# Designing a minibinder for a putative pre-16S rRNA nuclease

The target is a putative pre-16S rRNA nuclease from an unclassified Ferrovum.

Target sequence: MPEGTLLAFDYGLRFTGIAIGELALRTARPLETIETKNYSECLNLANMIVREWDPVLLVVGLPLDKEGNEQPLTEACRQFARDLESLTSIKSVLIDERYTSLEADLRMKERGLKVKDRMLTQHAEAAAIILQSYMESDVHE

Starting binder: QAPSRPMTPRQRRIAPHFLDELEDYLLRLKREGASPAEREKVIQVVRNQFRRYGIDEATIDRLIAEVVARVEAAQ

Structure prediction before any mutation:
């Protein structure tokens, strides 16, 4: 199992959830949430977090409707992934959020995530589910 | 005996994340009756992460020992 820290992003127009994981342990946990309406500020804050943790891979959630069609946020997430990769020089991959697994959600619950102020952590928890799903998807090497 | 270097401010922000993750993981392994070998693999991963961030070996040993002691004392 390769070693390295991963960061995952649940990008949104106001809230961007961030999760952190360890590839060798296949673990993911919420890290924090960026709240901003300004795209450039979001990108800069994300870059600061990337520089802090020095991950080997960035994982960005890709929202699609039930039929797999794109939505306005879909392209924004693609652009966020491209811009963050360009800014950080760390590879960014997109993960289709339609297929986040029940297994990933159960793993997050098994880690004993306590009932806390869920409104403050909900976006970071979504990013953690995205990251767990990526790490459980062995199809892409 | 090699002198330990104090952690930098960045290292002090980073280390708690990995220590909390290690403690949670080791507690789960303890509940599941995992082998000593499984436990050592997890500890080694965290050691490698601390090395990647430049944390001094004596500091790594101390921090991990503190977590292990807490896990061993837990019911």
């Amino acid at each position: 199992m390769p070693e390295g820290t991963l960061l995952a992003f649940d990008y949104g127009l106001r809230f961007t959830g961030i999760a952190i994981g360890e590839l060798a342990l296949r673990t993911a946990r919420p890290l924090e949430t960026i709240e901003t309406k300004n795209y450039s500020e979001c990108l800069n804050l994300a870059n600061m977090i990337v520089r802090e943790w020095d991950p080997v891979l960035l994982v960005v959630g890709l929202p699609l409707d039930k039929e797999g069609n794109e939505q306005p946020l879909t392209e924004a997430c693609r652009q966020f992934a491209r811009d963050l990769e360009s800014l950080t020089s760390i590879k960014s991959v997109l993960i289709d959020e339609r297929y986040t697994s029940l297994e990933a959600d159960l793993r997050m619950k098994e880690r004993g995530l306590k009932v806390k102020d869920r409104m403050l952590t909900q976006h970071a928890e979504a990013a953690a589910i995205i990251l767990q799903s990526y790490m459980e998807s062995d199809v892409h090497e | 005996q090699a002198p330990s270097r104090p952690m930098t401010p960045r290292q002090r922000r980073i280390a708690p994340h990995f220590l909390d993750e290690l403690e949670d993981y080791l507690l789960r392994l303890k509940r599941e009756g995992a082998s000593p070998a499984e436990r050592e693999k997890v500890i080694q991963v965290v050691r490698n992460q601390f090395r990647r961030y430049g944390i001094d070996e004596a500091t790594i040993d101390r921090l991990i020992a503190e977590v292990v002691a807490r896990v061993e004392a837990a019911q």

All structures and binding outcomes here were computed rather than measured.

## H17L/D20L

The binder with H17L/D20L was predicted to bind far less avidly than the starting design. In the binder's first helix, H17 had rested against the target's I20, R29 and W53, whereas leucine reached only R29. Position 20 grazed that arginine before and after. Losing the histidine ring probably left this patch poorly covered, though neither substitution was tested alone.

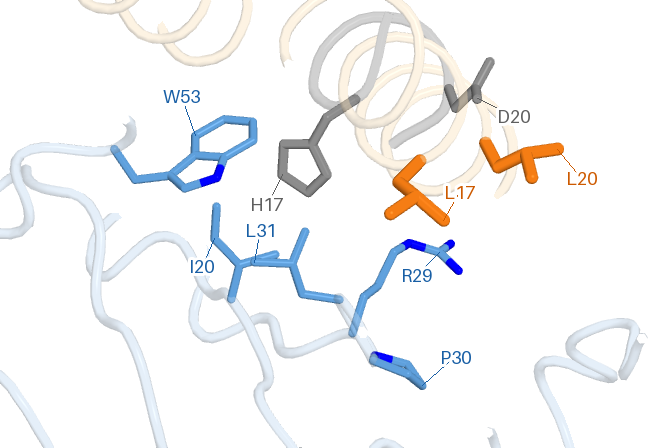
H17L/D20L near the target's I20, R29 and W53, with old side chains gray, new ones orange and target residues blue. Here and below, any dashes link polar atoms that lie close in one sampled model; the text follows the consensus of the predictions, so the two can differ.

## D24S/Q49E

D24S/Q49E was expected to leave binding about as it was. Serine gave up a marginal contact with the target's R29. On the binder's second helix, E49 kept a hydrogen bond to target T5 but lost the one to E22, now a neighbor of like charge. A new salt bridge from binder E21 to R29 may have compensated. The starting design stayed.

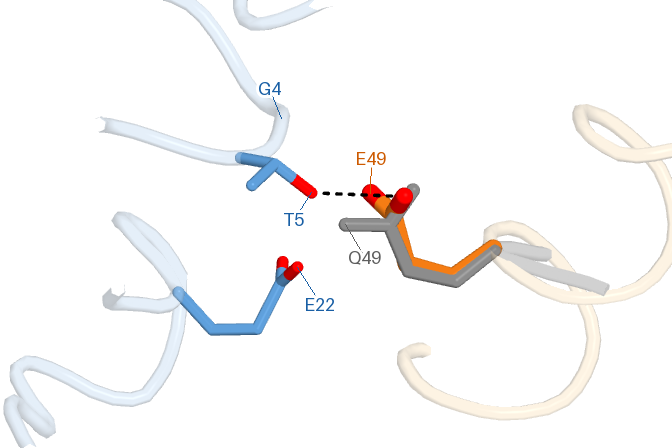
Q49E beside the target's T5 and E22.

## N48S/R52M

The predicted affinity of N48S/R52M trailed far behind that of the starting design. Binder N48 had hydrogen-bonded to target E3, while R52 had bonded to T5 and the D54 backbone and paired with D54's charge. Methionine cannot replace that network, a plausible cause, but the mutant could not be placed reliably on the target.

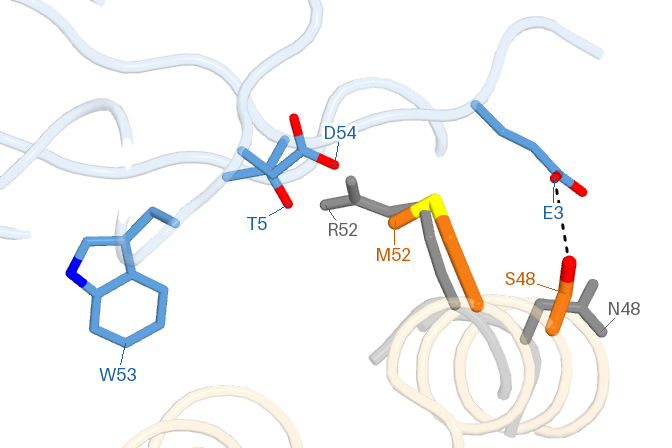
N48S/R52M with the target's E3, T5 and D54.

## Q49N/R52Y

The Q49N/R52Y mutant was computed to destabilize binding. The shorter N49 still hydrogen-bonded to target E22, but lost its packing there and its bond to T5. Y52 lay against the target's P2 and D54 and hydrogen-bonded to the latter, yet offered no salt bridge or link to T5. Either loss could have mattered.

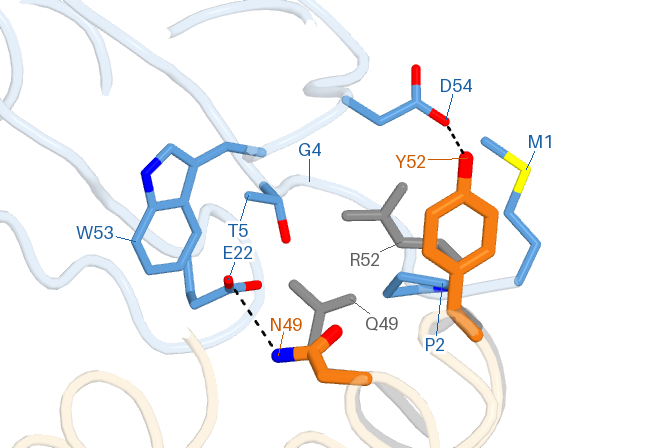
Q49N/R52Y among the target's P2, T5, E22 and D54.

## E21W/Y53L

With E21W/Y53L, the modelled hold on the target was looser. W21 kept glutamate's hydrogen bond to target T27 and spread across G21, E22, T27 and R29. However, binder Y53 had packed against the target's W53 and bonded to its backbone, and leucine made no lasting contact. Binder R52 also let go of T5. These losses seemingly outweighed the added packing.

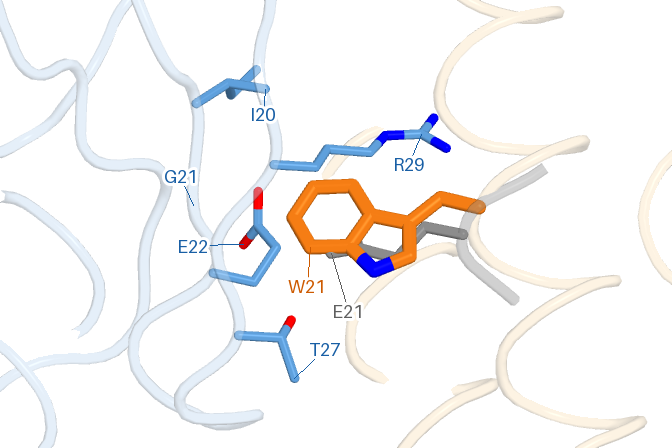
E21W against the target's G21, E22, T27 and R29.

## R10V/D20N

Under R10V/D20N, predicted affinity went down sharply, and no dependable bound structure emerged. Binder R10 had lain along the target's E52 and hydrogen-bonded to its backbone, a bond valine's side chain cannot make. Since binder D20 had only brushed target R29, losing the arginine seemed the likelier cause.

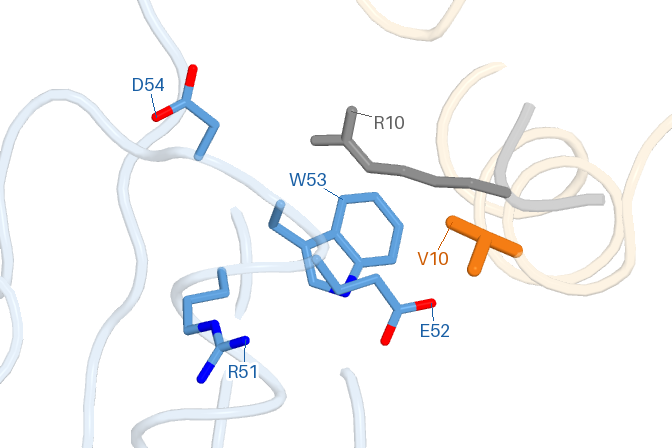
R10V near the target's E52 and W53.

## N48E/Y53E

The N48E/Y53E binder was expected to bind far less avidly than the starting design. The original residues had hydrogen-bonded to target E3 and engaged target W53, respectively. Adding acids near an acidic surface while removing an aromatic ring could explain the drop, although the mutant's position was too uncertain to confirm this.

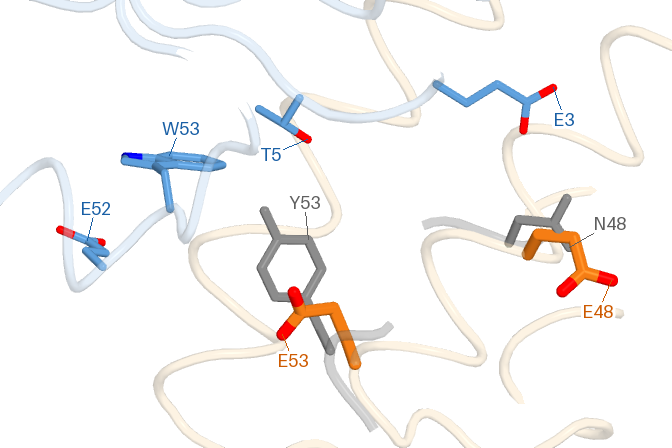
N48E/Y53E with the target's E3, E52 and W53.

## I14L/Q49R

I14L/Q49R was predicted to weaken binding greatly. Binder I14 had leaned on target W53, and Q49 had hydrogen-bonded to T5 and E22. Arginine might seem a natural partner for E22, but its length may not have suited the space. With no trustworthy complex, the cause remained open, and the starting design still led.

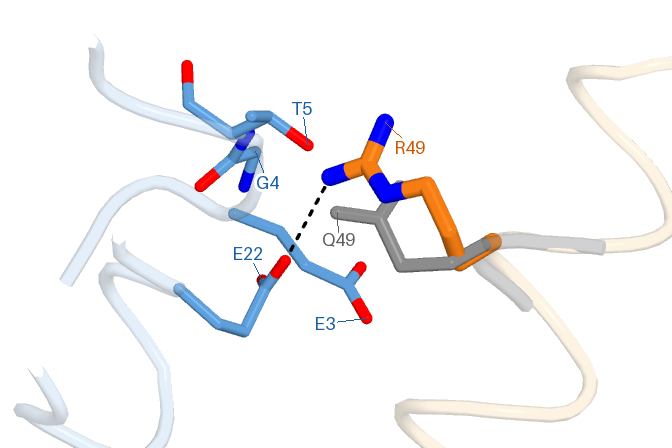
Q49R near the target's T5 and E22.

## P6L/E21M

The computed affinity of P6L/E21M exceeded that of the starting design. Binder position 6, in a loop, stayed clear of the target. M21 traded a hydrogen bond to target T27 for packing across G21, E22, T27 and R29, and binder D20 settled against R29. Some contacts slipped, including binder Q49's bond to E22. A flexible, nonpolar side chain probably suited position 21, though an indirect effect of P6L was possible. Both substitutions were carried forward.

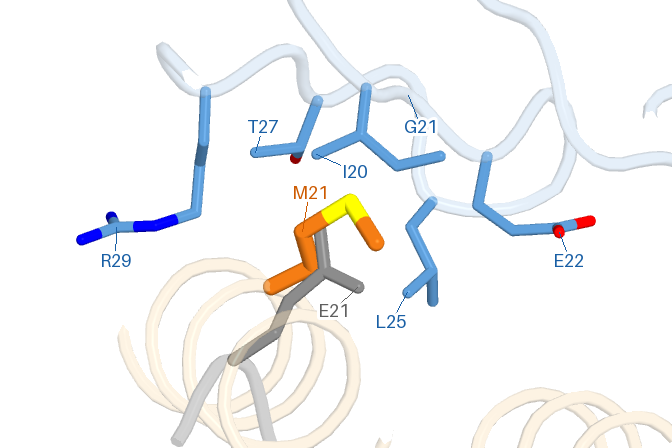
E21M against the target's G21, E22, T27 and R29.

## F18Y/Q49N

F18Y/Q49N was predicted to stabilize binding relative to the best design so far. Y18 retained phenylalanine's packing on target W53, and its hydroxyl allowed a hydrogen bond to T5. N49 bonded to both T5 and E22, while binder R52 gained a bond to the W53 backbone. Q49N had fared worse alongside R52Y, so its value may depend on its neighbors. Both substitutions were kept.

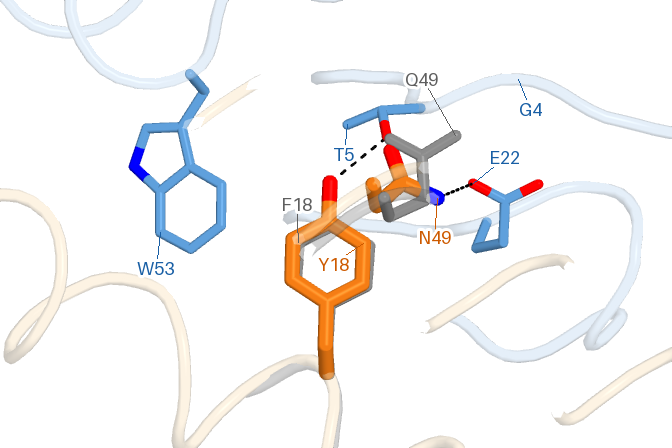
F18Y/Q49N with the target's T5, E22 and W53.

## Y25V/V46I

Y25V/V46I tightened the modelled hold on the target. Binder Y25 had been touching only target L25, whereas valine met both L25 and T27. Position 46 remained at the fringe of L25, but binder V45 regained its packing there. The smaller residue at 25 perhaps let the helices sit more snugly. This mutant became the best design so far.

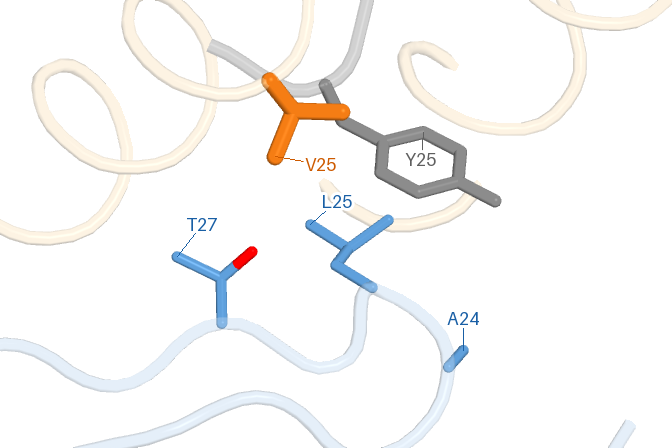
Y25V beside the target's L25 and T27.

## D20A/D24E

Under D20A/D24E, predicted affinity held roughly steady. By now, binder D20 formed a salt bridge with target R29, and D24 with R29 and R111. A20 still touched R29, but E24 paired only with R111, suggesting that the bridges to R29 added little. Neither substitution was adopted.

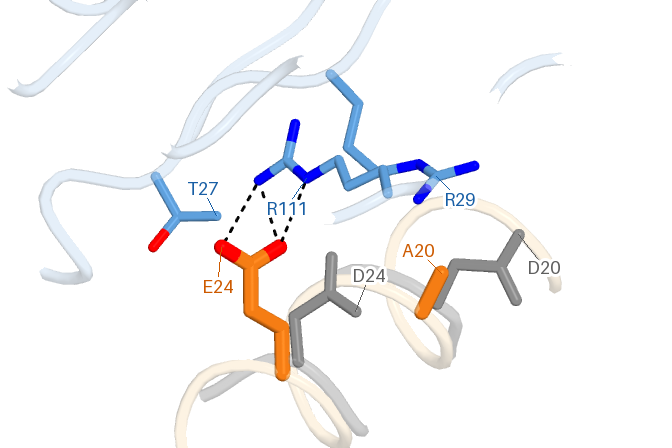
D20A/D24E near the target's R29 and R111.

## I14T/Y53F

The binder with I14T/Y53F was expected to bind about as avidly as the best design so far. Threonine, branched like isoleucine, preserved the packing on target E52 and W53. F53 stayed against W53 without tyrosine's backbone hydrogen bond, hinting that the ring mattered more than the hydroxyl, although binder R10 also gained a bond to the target's R51 backbone. The pair was not carried forward.

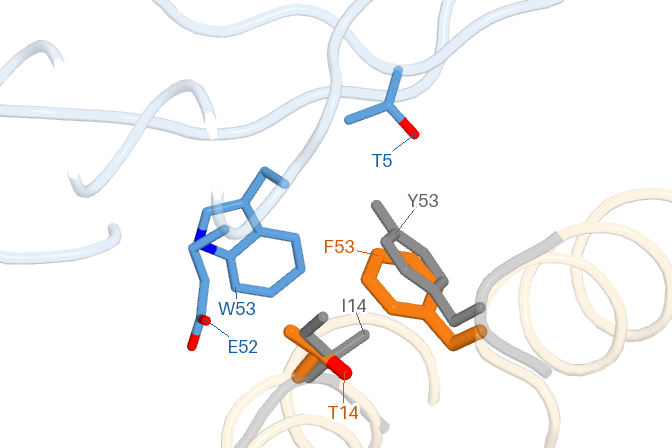
I14T/Y53F around the target's E52 and W53.

## R13L/I14A

R13L/I14A was predicted to weaken binding severely. Leucine abandoned binder R13's salt bridge to target E52, and alanine touched W53 but no longer E52. Binder V25 also slipped off T27. Loosening the grip on E52 from both positions was the likely cause, and the pair was dropped.

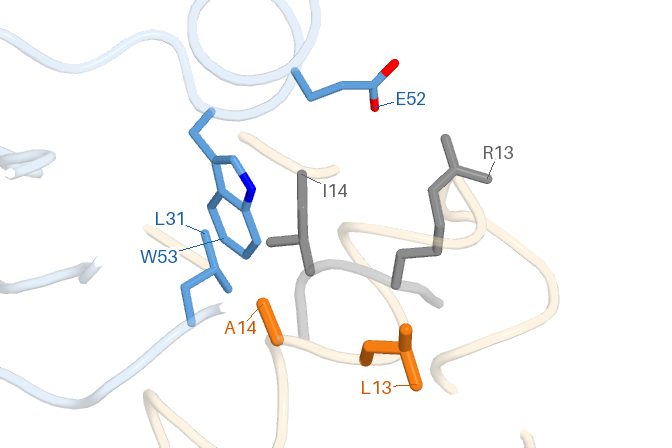
R13L/I14A beside the target's E52 and W53.

## Y18F/M21F

The modelled affinity of Y18F/M21F trailed that of the best design so far. F18 lost the hydrogen bond to target T5, and binder R52 lost its bond to the W53 backbone. F21 left E22 and spread over the target's I20, G21, T27, A28 and R29. As with tryptophan earlier, a broad ring here did not rescue a mutant that had lost contacts elsewhere.

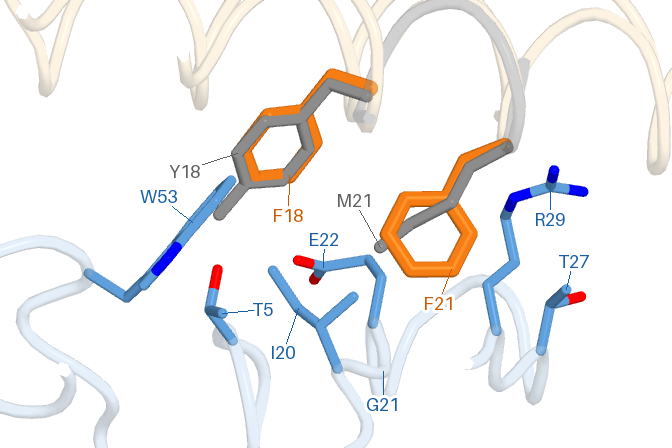
Y18F/M21F among the target's T5, G21, R29 and W53.

## H17F/M21R

H17F/M21R was computed to be strongly destabilizing for binding. F17 kept histidine's contacts with target L31 and W53 and added I20 and R29. R21 left G21 and E22 to hydrogen-bond with T27 and the A28 backbone, bringing its positive charge near the target's R29 and R111. Binder I14, D20 and V25 each lost some packing. Repulsion was a plausible cause, though H17F may have contributed.

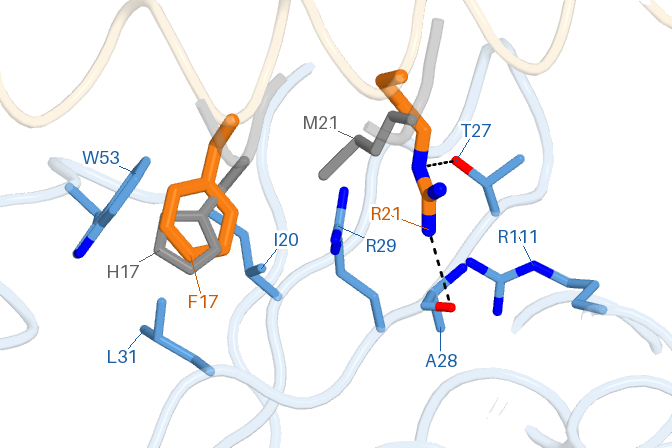
H17F/M21R with the target's T27, R29, W53 and R111.

## The final design

The best design overall carried P6L/F18Y/E21M/Y25V/V46I/Q49N. It was predicted to bind far better than the starting design, with a confidently modelled interface.

Final sequence: QAPSRLMTPRQRRIAPHYLDMLEDVLLRLKREGASPAEREKVIQVIRNNFRRYGIDEATIDRLIAEVVARVEAAQ

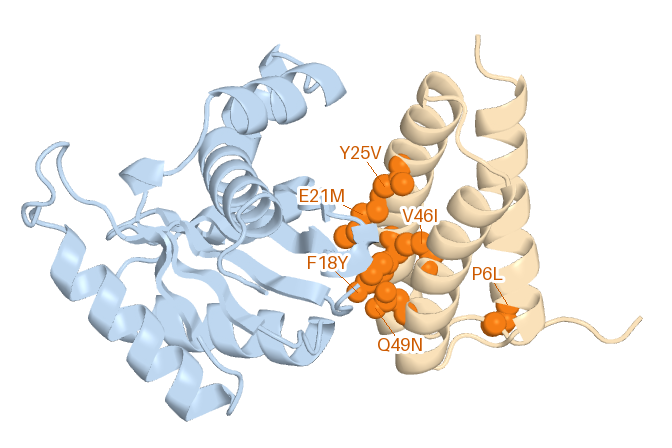
The final complex, with the target pale blue, the binder pale orange and side chains that differ from the start as orange spheres.

## What this target wants from a binder

The predictions favor surrounding the target's W53 with a branched residue at binder position 14, histidine at 17, tyrosine at 18 and an aromatic ring at 53. They also favor arginines at binder positions 10 and 13 to hold target E52, and at 52 to hold D54. Binder Y18, N49 and R52 converge on target T5 through hydrogen bonds, with N49 also reaching E22.

Nonpolar packing completes the modelled interface: methionine at binder position 21 over target G21 and E22, and valines at 25, 42 and 45 around target L25. The acids at binder positions 20 and 24 complement target R29 and R111, but appear more negotiable.

Because substitutions came in pairs, each preference is an inference. The predictions argue against removing binder R10, R13 or R52, replacing H17, losing the ring at 53, putting arginine at 21 or 49, and adding acids at 48 and 53 together.